Interviewer: The target is a haloacid dehalogenase from Chloroflexota.

Target sequence: MSNNQHQLRKLTEQAHTLLTSKHEAREQALRLSRSINQLSSISIRHVHRGEYQETIRLIDEIKVLLSKTKDIAIAHQEIYYAGFVQDAHKEYAEASLTLAFITGSDIPSPEDLGISYAPYLNGLGEVIGEMRRYILDRLRLGDTSRSEEILDLMDEIHTELFSLDFPEAITGGLRRTTDAMRGLIERTRGDLTTALRQQALEQNLGRLLERTPPEGLDEDNV

Starting minibinder: GDDDDDDDDDEDDKKIKKKIKKDFEKGEKAIEEIEEFADGLKDPEQSKQVKASAKAAKKAIKRMKSSKNLKAIPKDLKDFVQSILDYKKVVKAQ

Predicted structure:
Amino acid sequence: MSNNQHQLRKLTEQAHTLLTSKHEAREQALRLSRSINQLSSISIRHVHRGEYQETIRLIDEIKVLLSKTKDIAIAHQEIYYAGFVQDAHKEYAEASLTLAFITGSDIPSPEDLGISYAPYLNGLGEVIGEMRRYILDRLRLGDTSRSEEILDLMDEIHTELFSLDFPEAITGGLRRTTDAMRGLIERTRGDLTTALRQQALEQNLGRLLERTPPEGLDEDNV
Amino acid sequence: GDDDDDDDDDEDDKKIKKKIKKDFEKGEKAIEEIEEFADGLKDPEQSKQVKASAKAAKKAIKRMKSSKNLKAIPKDLKDFVQSILDYKKVVKAQ
């Protein structure tokens, strides 16, 4: 065996070791990211059902999974910044922020969540969709008590995110996220205004019916 | 001073009854228009609710019109008619 053939074999053996380690880390990061996404989706469902203690428990479980993705980054930093890991961080941010906004609690910072700003800001933009869902769900129950407050927060979120005019590579696609949310805000504003006018119509009908004598009684009998 | 006691009293009653009739007709027209407007709503549940409200209001107006003692259109009817107009305006703006 020539010296060059021996060196080539050693090279490919070293490559195989390094690529196997990277492949295994990537497979683990994929599994963790899928779990984070699933639990984030479940936790948002609980927020909309008013099950806030269960939401907190699930967010705490997600924090444990998220710390494991950071452990992978020590040896494989390119995997940590892979789109599927960053998307999972975005979903976690969305779930955590949805809980905070819906309950009226102080919102966590990116540092509190232990994630980068790009997934955090994109997660914040996705909360607009969950805020719309909350307003519409409460309208169906006849509860408009927080609708204007939440609509104002949606406007403020969009305004603040729109002001971050940086390249998509730096923001993780933030402009695309904020453009998608503008239509949701305007539809929500229209739906809320229509619902409020319908509620006024129903209230005025109720007063009209209370003034009108029951069937079989009229002013001629009095 | 002019003396217009008896004739003016009869003419005032006729004007009041004529105004009440006209005001009920405006209310009935508004309710019929909102019924037709509801057919064009995209949300079927919203359409159903508005139609049910219009139907209930029609019954209430019919009972009010059979009263012989009304001196003016009831405020509650005016408020309801106004809420119909406000609702239509908001939906049309969208």

Designer: Every structure and binding outcome here is computed, not measured.

Interviewer: The first trial makes A57D and D76F in the binder. What do they do?

Designer: A57, in helix 2, grazes target L205 and L208, while D76, in helix 3, rests against R207, L208 and R211. The variant scores below the start and has no reliable pose. A charge beside leucines may be costly, as may removing an acid near arginines.

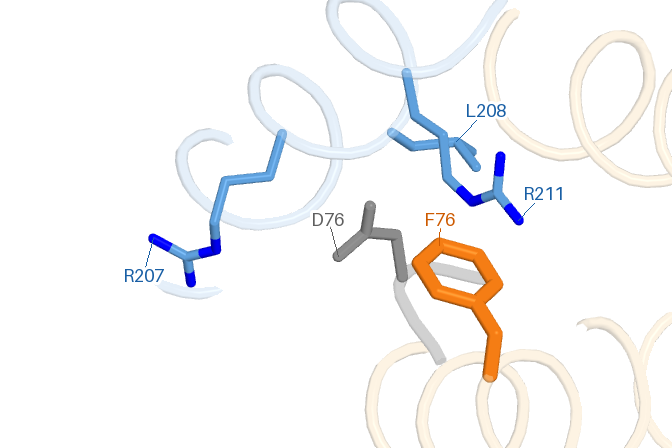
D76F overlaid on the earlier pose near target R207, L208 and R211, with the old side chain gray, the new orange and target residues blue. These views use one predicted model apiece and draw its polar contacts as dashes; only those that persist from model to model count as bonds in the text.

Interviewer: What about S53K with F80D?

Designer: S53, in helix 2, brushes target L201 and L205; F80, in helix 3, lies against both, plus N204 and L208. Predicted binding is far weaker, and the pose is uncertain. Both substitutions put charge at a greasy surface, probably an unfavorable match.

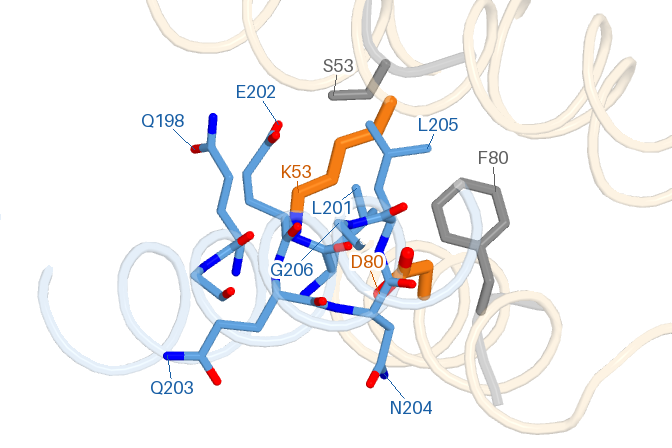
F80D and S53K overlaid on the earlier pose, near target L201, N204 and L205.

Interviewer: And Y87N with Q94H?

Designer: Y87, in helix 3, covers target R197, Q198 and L201, and the binder's terminal Q94 meets G190. This scores far below the start, with no dependable placement. Asparagine may be too short and polar to cover that patch.

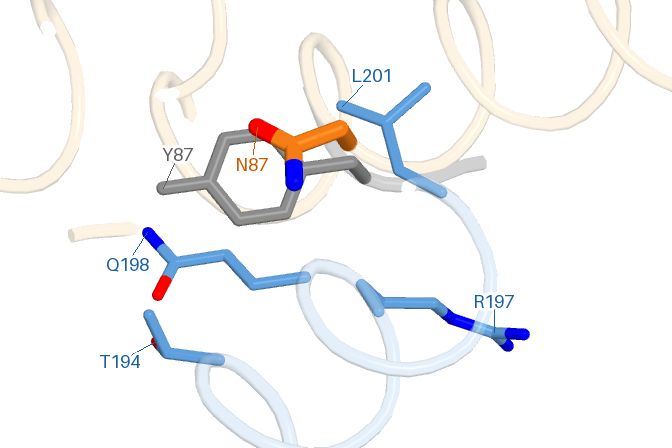
Y87N beside target R197, Q198 and L201.

Interviewer: How do Q49R and Q94E fare?

Designer: Q49, in helix 2, hydrogen-bonds to target Q198, and Q94 touches G190. The pair is predicted to bind more weakly. R49 forms a salt bridge with target E202, while E94 has no lasting contact. The bridge apparently fails to repay those losses.

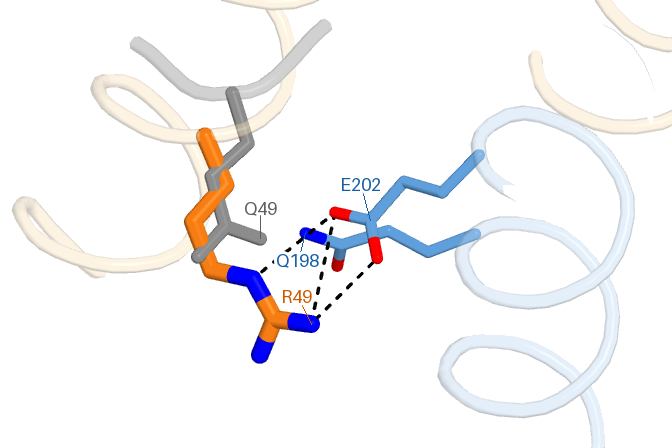
Q49R with target Q198 and E202.

Interviewer: What happens with K68I and L70Q?

Designer: Neither loop residue holds a contact with the target. The variant falls far below the start and cannot be placed reliably. Contacts don't explain it; the loop's shape might be disturbed.

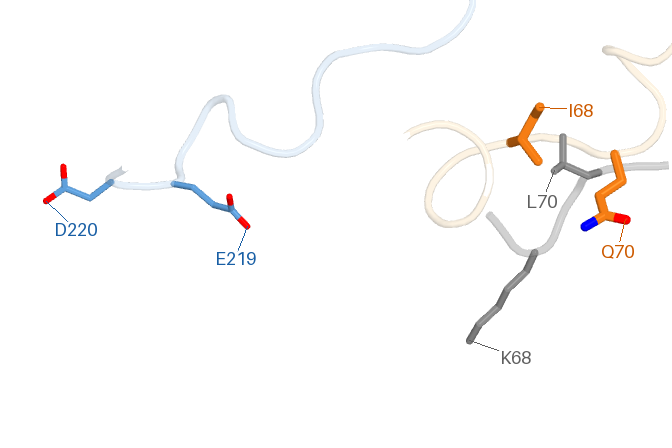
L70Q and K68I with target E219 and D220.

Interviewer: And K68Q, Y87M and V90L together?

Designer: K68 has no steady partner, Y87 covers target R197, Q198 and L201, and V90, in helix 3, meets T193, T194 and R197. Much weaker binding is predicted, so the start remains the incumbent. Without a trustworthy pose, I can't say why.

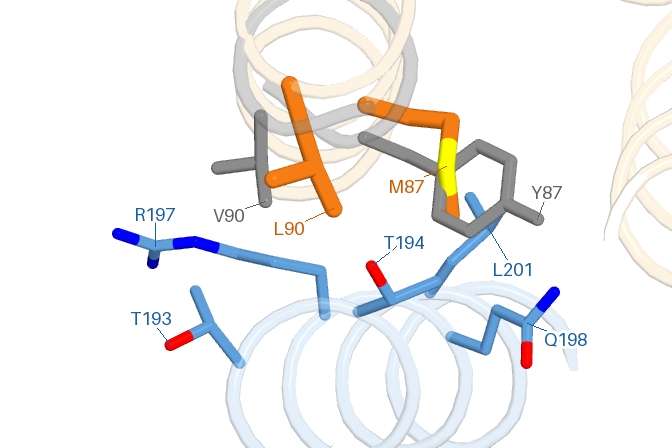
Y87M and V90L near target T194, R197 and L201.

Interviewer: What do E45F and A57T do?

Designer: Both are in helix 2, where E45 has no steady partner and A57 skims target L205 and L208. This scores above the start and becomes the incumbent. F45 leans on target R140, while T57 makes only light contact. The pose shifts, bringing binder A60 and M64 onto target L209. An aromatic ring against arginine plausibly helps, though either substitution could contribute.

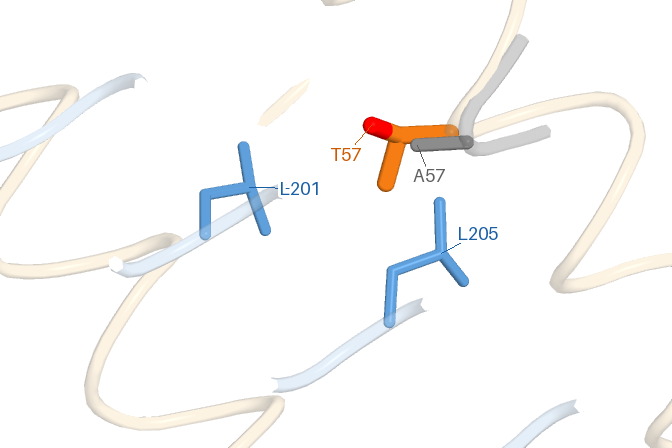
A57T near target L201 and L205, with the old binder overlaid on the new pose.

Interviewer: How about D43N, R63Y and N69V?

Designer: Loop residue D43 has no stable contact. R63, in helix 2, hydrogen-bonds to the target backbone at L209 and T212 and touches P214; loop residue N69 bonds to the backbone of R211. The trio scores below the incumbent. Y63 rests on target L209, V69 grazes P213 and D218, and N43 stays free. Losing those hydrogen bonds is the likely cost.

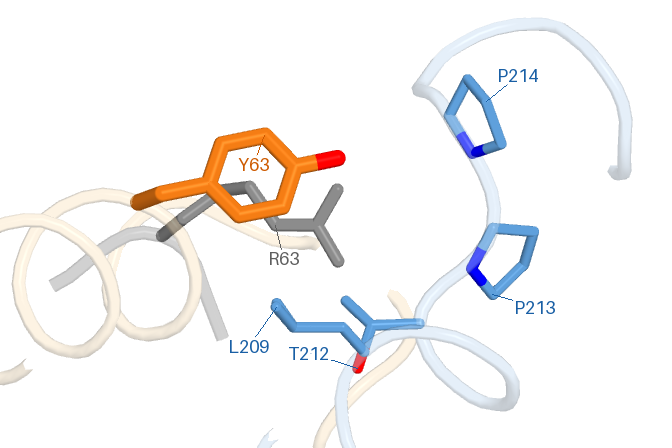
R63Y with target L209, T212 and P214.

Interviewer: And K15A with S67L?

Designer: K15, in helix 1, has no lasting target contact, and loop residue S67 sits against target T212. Modelled binding weakens. L67 only skims T212, and binder R63 and N69 each lose a hydrogen bond to the target backbone, so leucine may unsettle the loop.

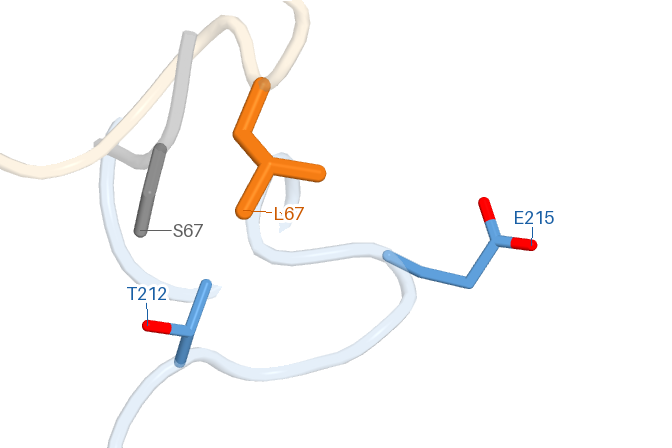
S67L with target T212 and E215.

Interviewer: What comes of Q49S, S53T and Y87L?

Designer: All three meet target Q198, Q49 only faintly, and Y87 also covers R197 and L201. The variant is predicted to bind more tightly, and all three carry forward. S49 and T53 hydrogen-bond to Q198; T53 also bonds to target E202 and touches L201. L87 keeps R197 and Q198. The short hydroxyl side chains seem to suit this polar patch, outweighing hydrogen bonds lost by binder Q94.

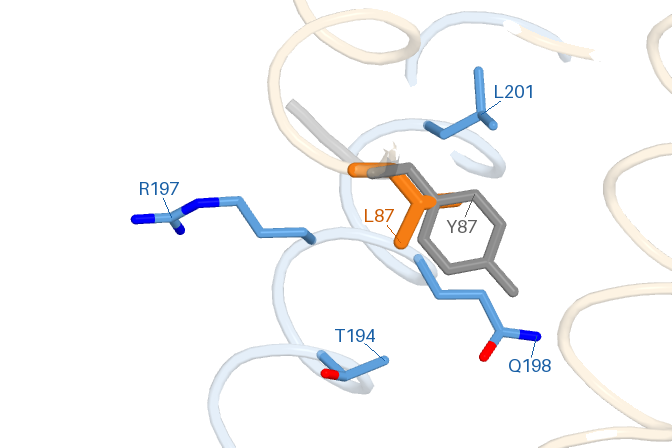
Y87L beside target R197, Q198 and L201.

Interviewer: What about D43I and M64Y?

Designer: D43 now brushes target R140, and M64, in helix 2, lies on L208, L209 and T212. The pair scores above the incumbent and replaces it. I43 settles against target L136 and D191. Y64 keeps methionine's partners, adds P214 and hydrogen-bonds to the backbone of L208 and T212. Either the extra nonpolar contact or the new bonds could account for the gain.

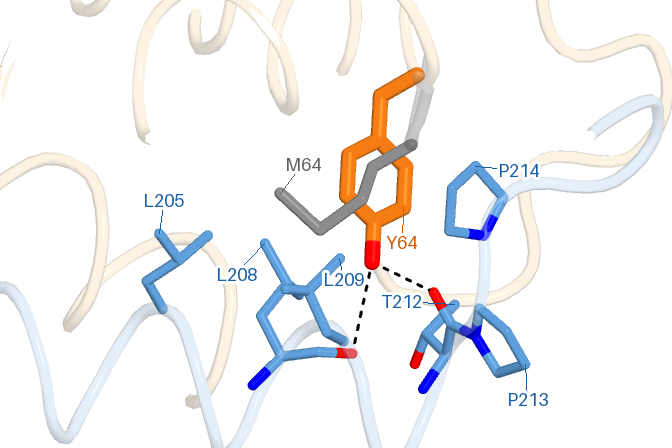
M64Y among target L208, L209, T212 and P214.

Interviewer: And I43M, F80W and V91A?

Designer: I43 touches target L136 and D191, F80 spans L201, N204, L205 and L208, and V91, in helix 3, grazes T194. The result is far below the incumbent. M43 loses D191, W80 loses L201, and A91 has no steady contact. Tryptophan may fit the leucine surface poorly, but its effect isn't isolated.

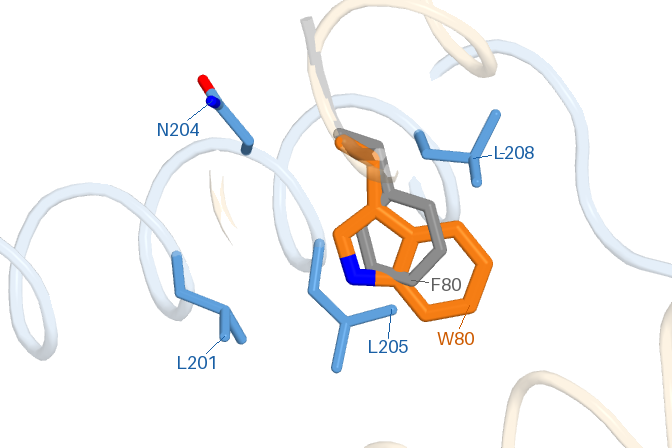
F80W against target L201, N204, L205 and L208.

Interviewer: How do D76W, L77Y and F80Y fare in helix 3?

Designer: D76 touches target R207 and forms a salt bridge with R211, L77 skims L208, and F80 spans the leucine surface. Expected binding is far weaker. The pose shifts: W76 meets target L208 and R211 without the bridge, Y77 still skims L208, and Y80 keeps only L208. Binder S49 also loses its bonds to Q198. The added bulk probably displaces the helix.

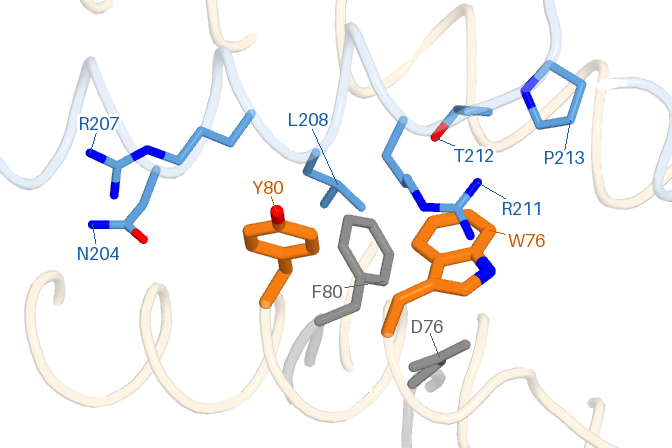
F80Y and D76W near target L208 and R211, with the old binder overlaid on the new pose.

Interviewer: What of T57V, D79Q and V90T?

Designer: T57 brushes target L201 and L205, D79 in helix 3 has a backbone hydrogen bond with N204, and V90 meets T193, T194 and R197. This scores about level, so the incumbent stays. V57 rests on target L201, Q79 adds a hydrogen bond to R207, and T90 one to R197. Such bonds may merely replace bonds to water.

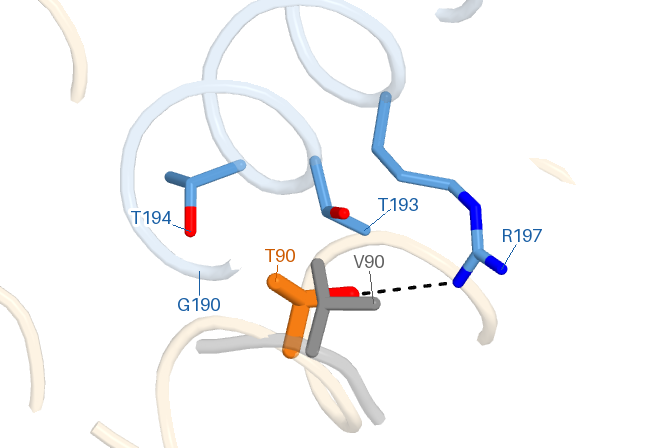
V90T with target T193, T194 and R197.

Interviewer: And Y64M with V90A?

Designer: Y64 bonds to the target backbone and covers L208, L209, T212 and P214; V90 sits as before. Predicted binding is essentially unchanged, and neither is kept. M64 touches just L208 and L209, while A90 retains valine's partners. Tyrosine's bonds therefore look dispensable, hinting that D43I mattered in the earlier gain.

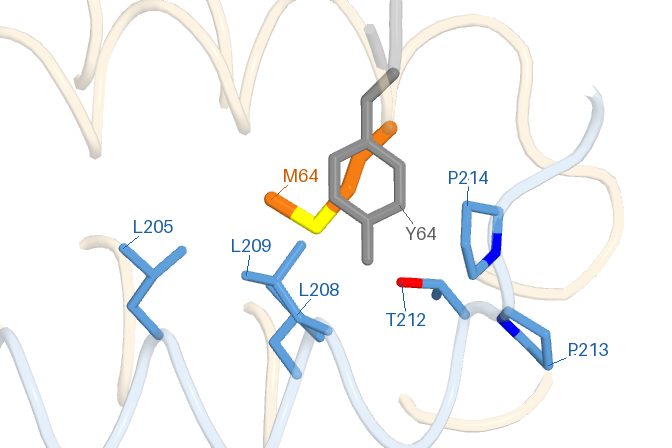
Y64M among target L208, L209, T212 and P214.

Interviewer: What do S67K and L77F give?

Designer: S67 now touches target P214 and bonds to the backbone of E215, while L77 grazes L208. The variant roughly ties with the incumbent, which stays. K67 reaches target P214 and L217 and forms a salt bridge with D218; F77 still only grazes L208. Extra contacts on this possibly flexible target loop may be worth little.

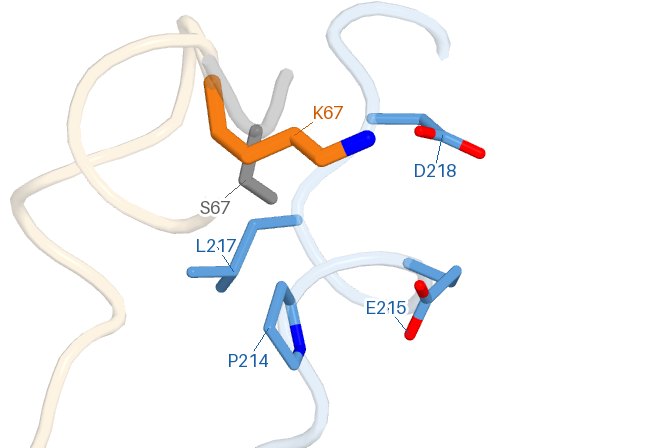
S67K with target P214, L217 and D218.

Interviewer: Which design is best overall?

Designer: The one carrying D43I, E45F, Q49S, S53T, A57T, M64Y and Y87L. It scores far above the start, with a confidently predicted interface.

Final sequence: GDDDDDDDDDEDDKKIKKKIKKDFEKGEKAIEEIEEFADGLKIPFQSKSVKATAKATKKAIKRYKSSKNLKAIPKDLKDFVQSILDLKKVVKAQ

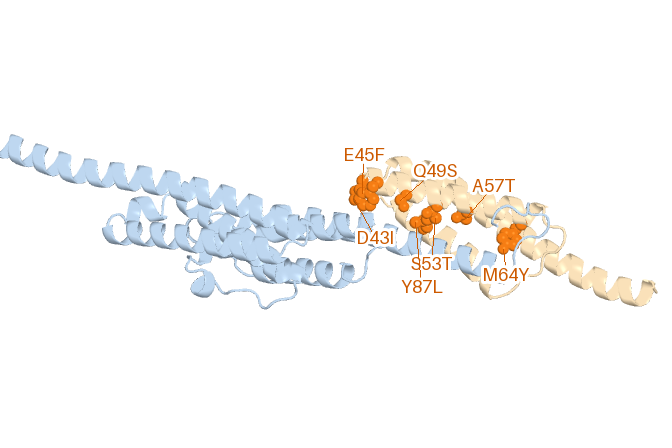
The final complex, with the target pale blue, the binder pale orange and side chains changed from the start as orange spheres.

Interviewer: What does this target want from a binder?

Designer: The predictions favor nonpolar cover along target L201, L205, L208 and L209, with phenylalanine at binder position 80 and tyrosine or methionine at 64. They favor small hydroxyl side chains at 49 and 53 for target Q198 and E202, and hydrophobic ones at 43 and 45 for target L136, L139 and R140. On the binder, leucine suits 87, aspartate at 76 pairs with target R211, and 90 accepts valine, threonine or alanine.

They disfavor charge against the leucines, extra bulk at binder 76 and 80, and losing the hydrogen bonds from 63 and 69. Because the substitutions came in groups, each preference remains an inference.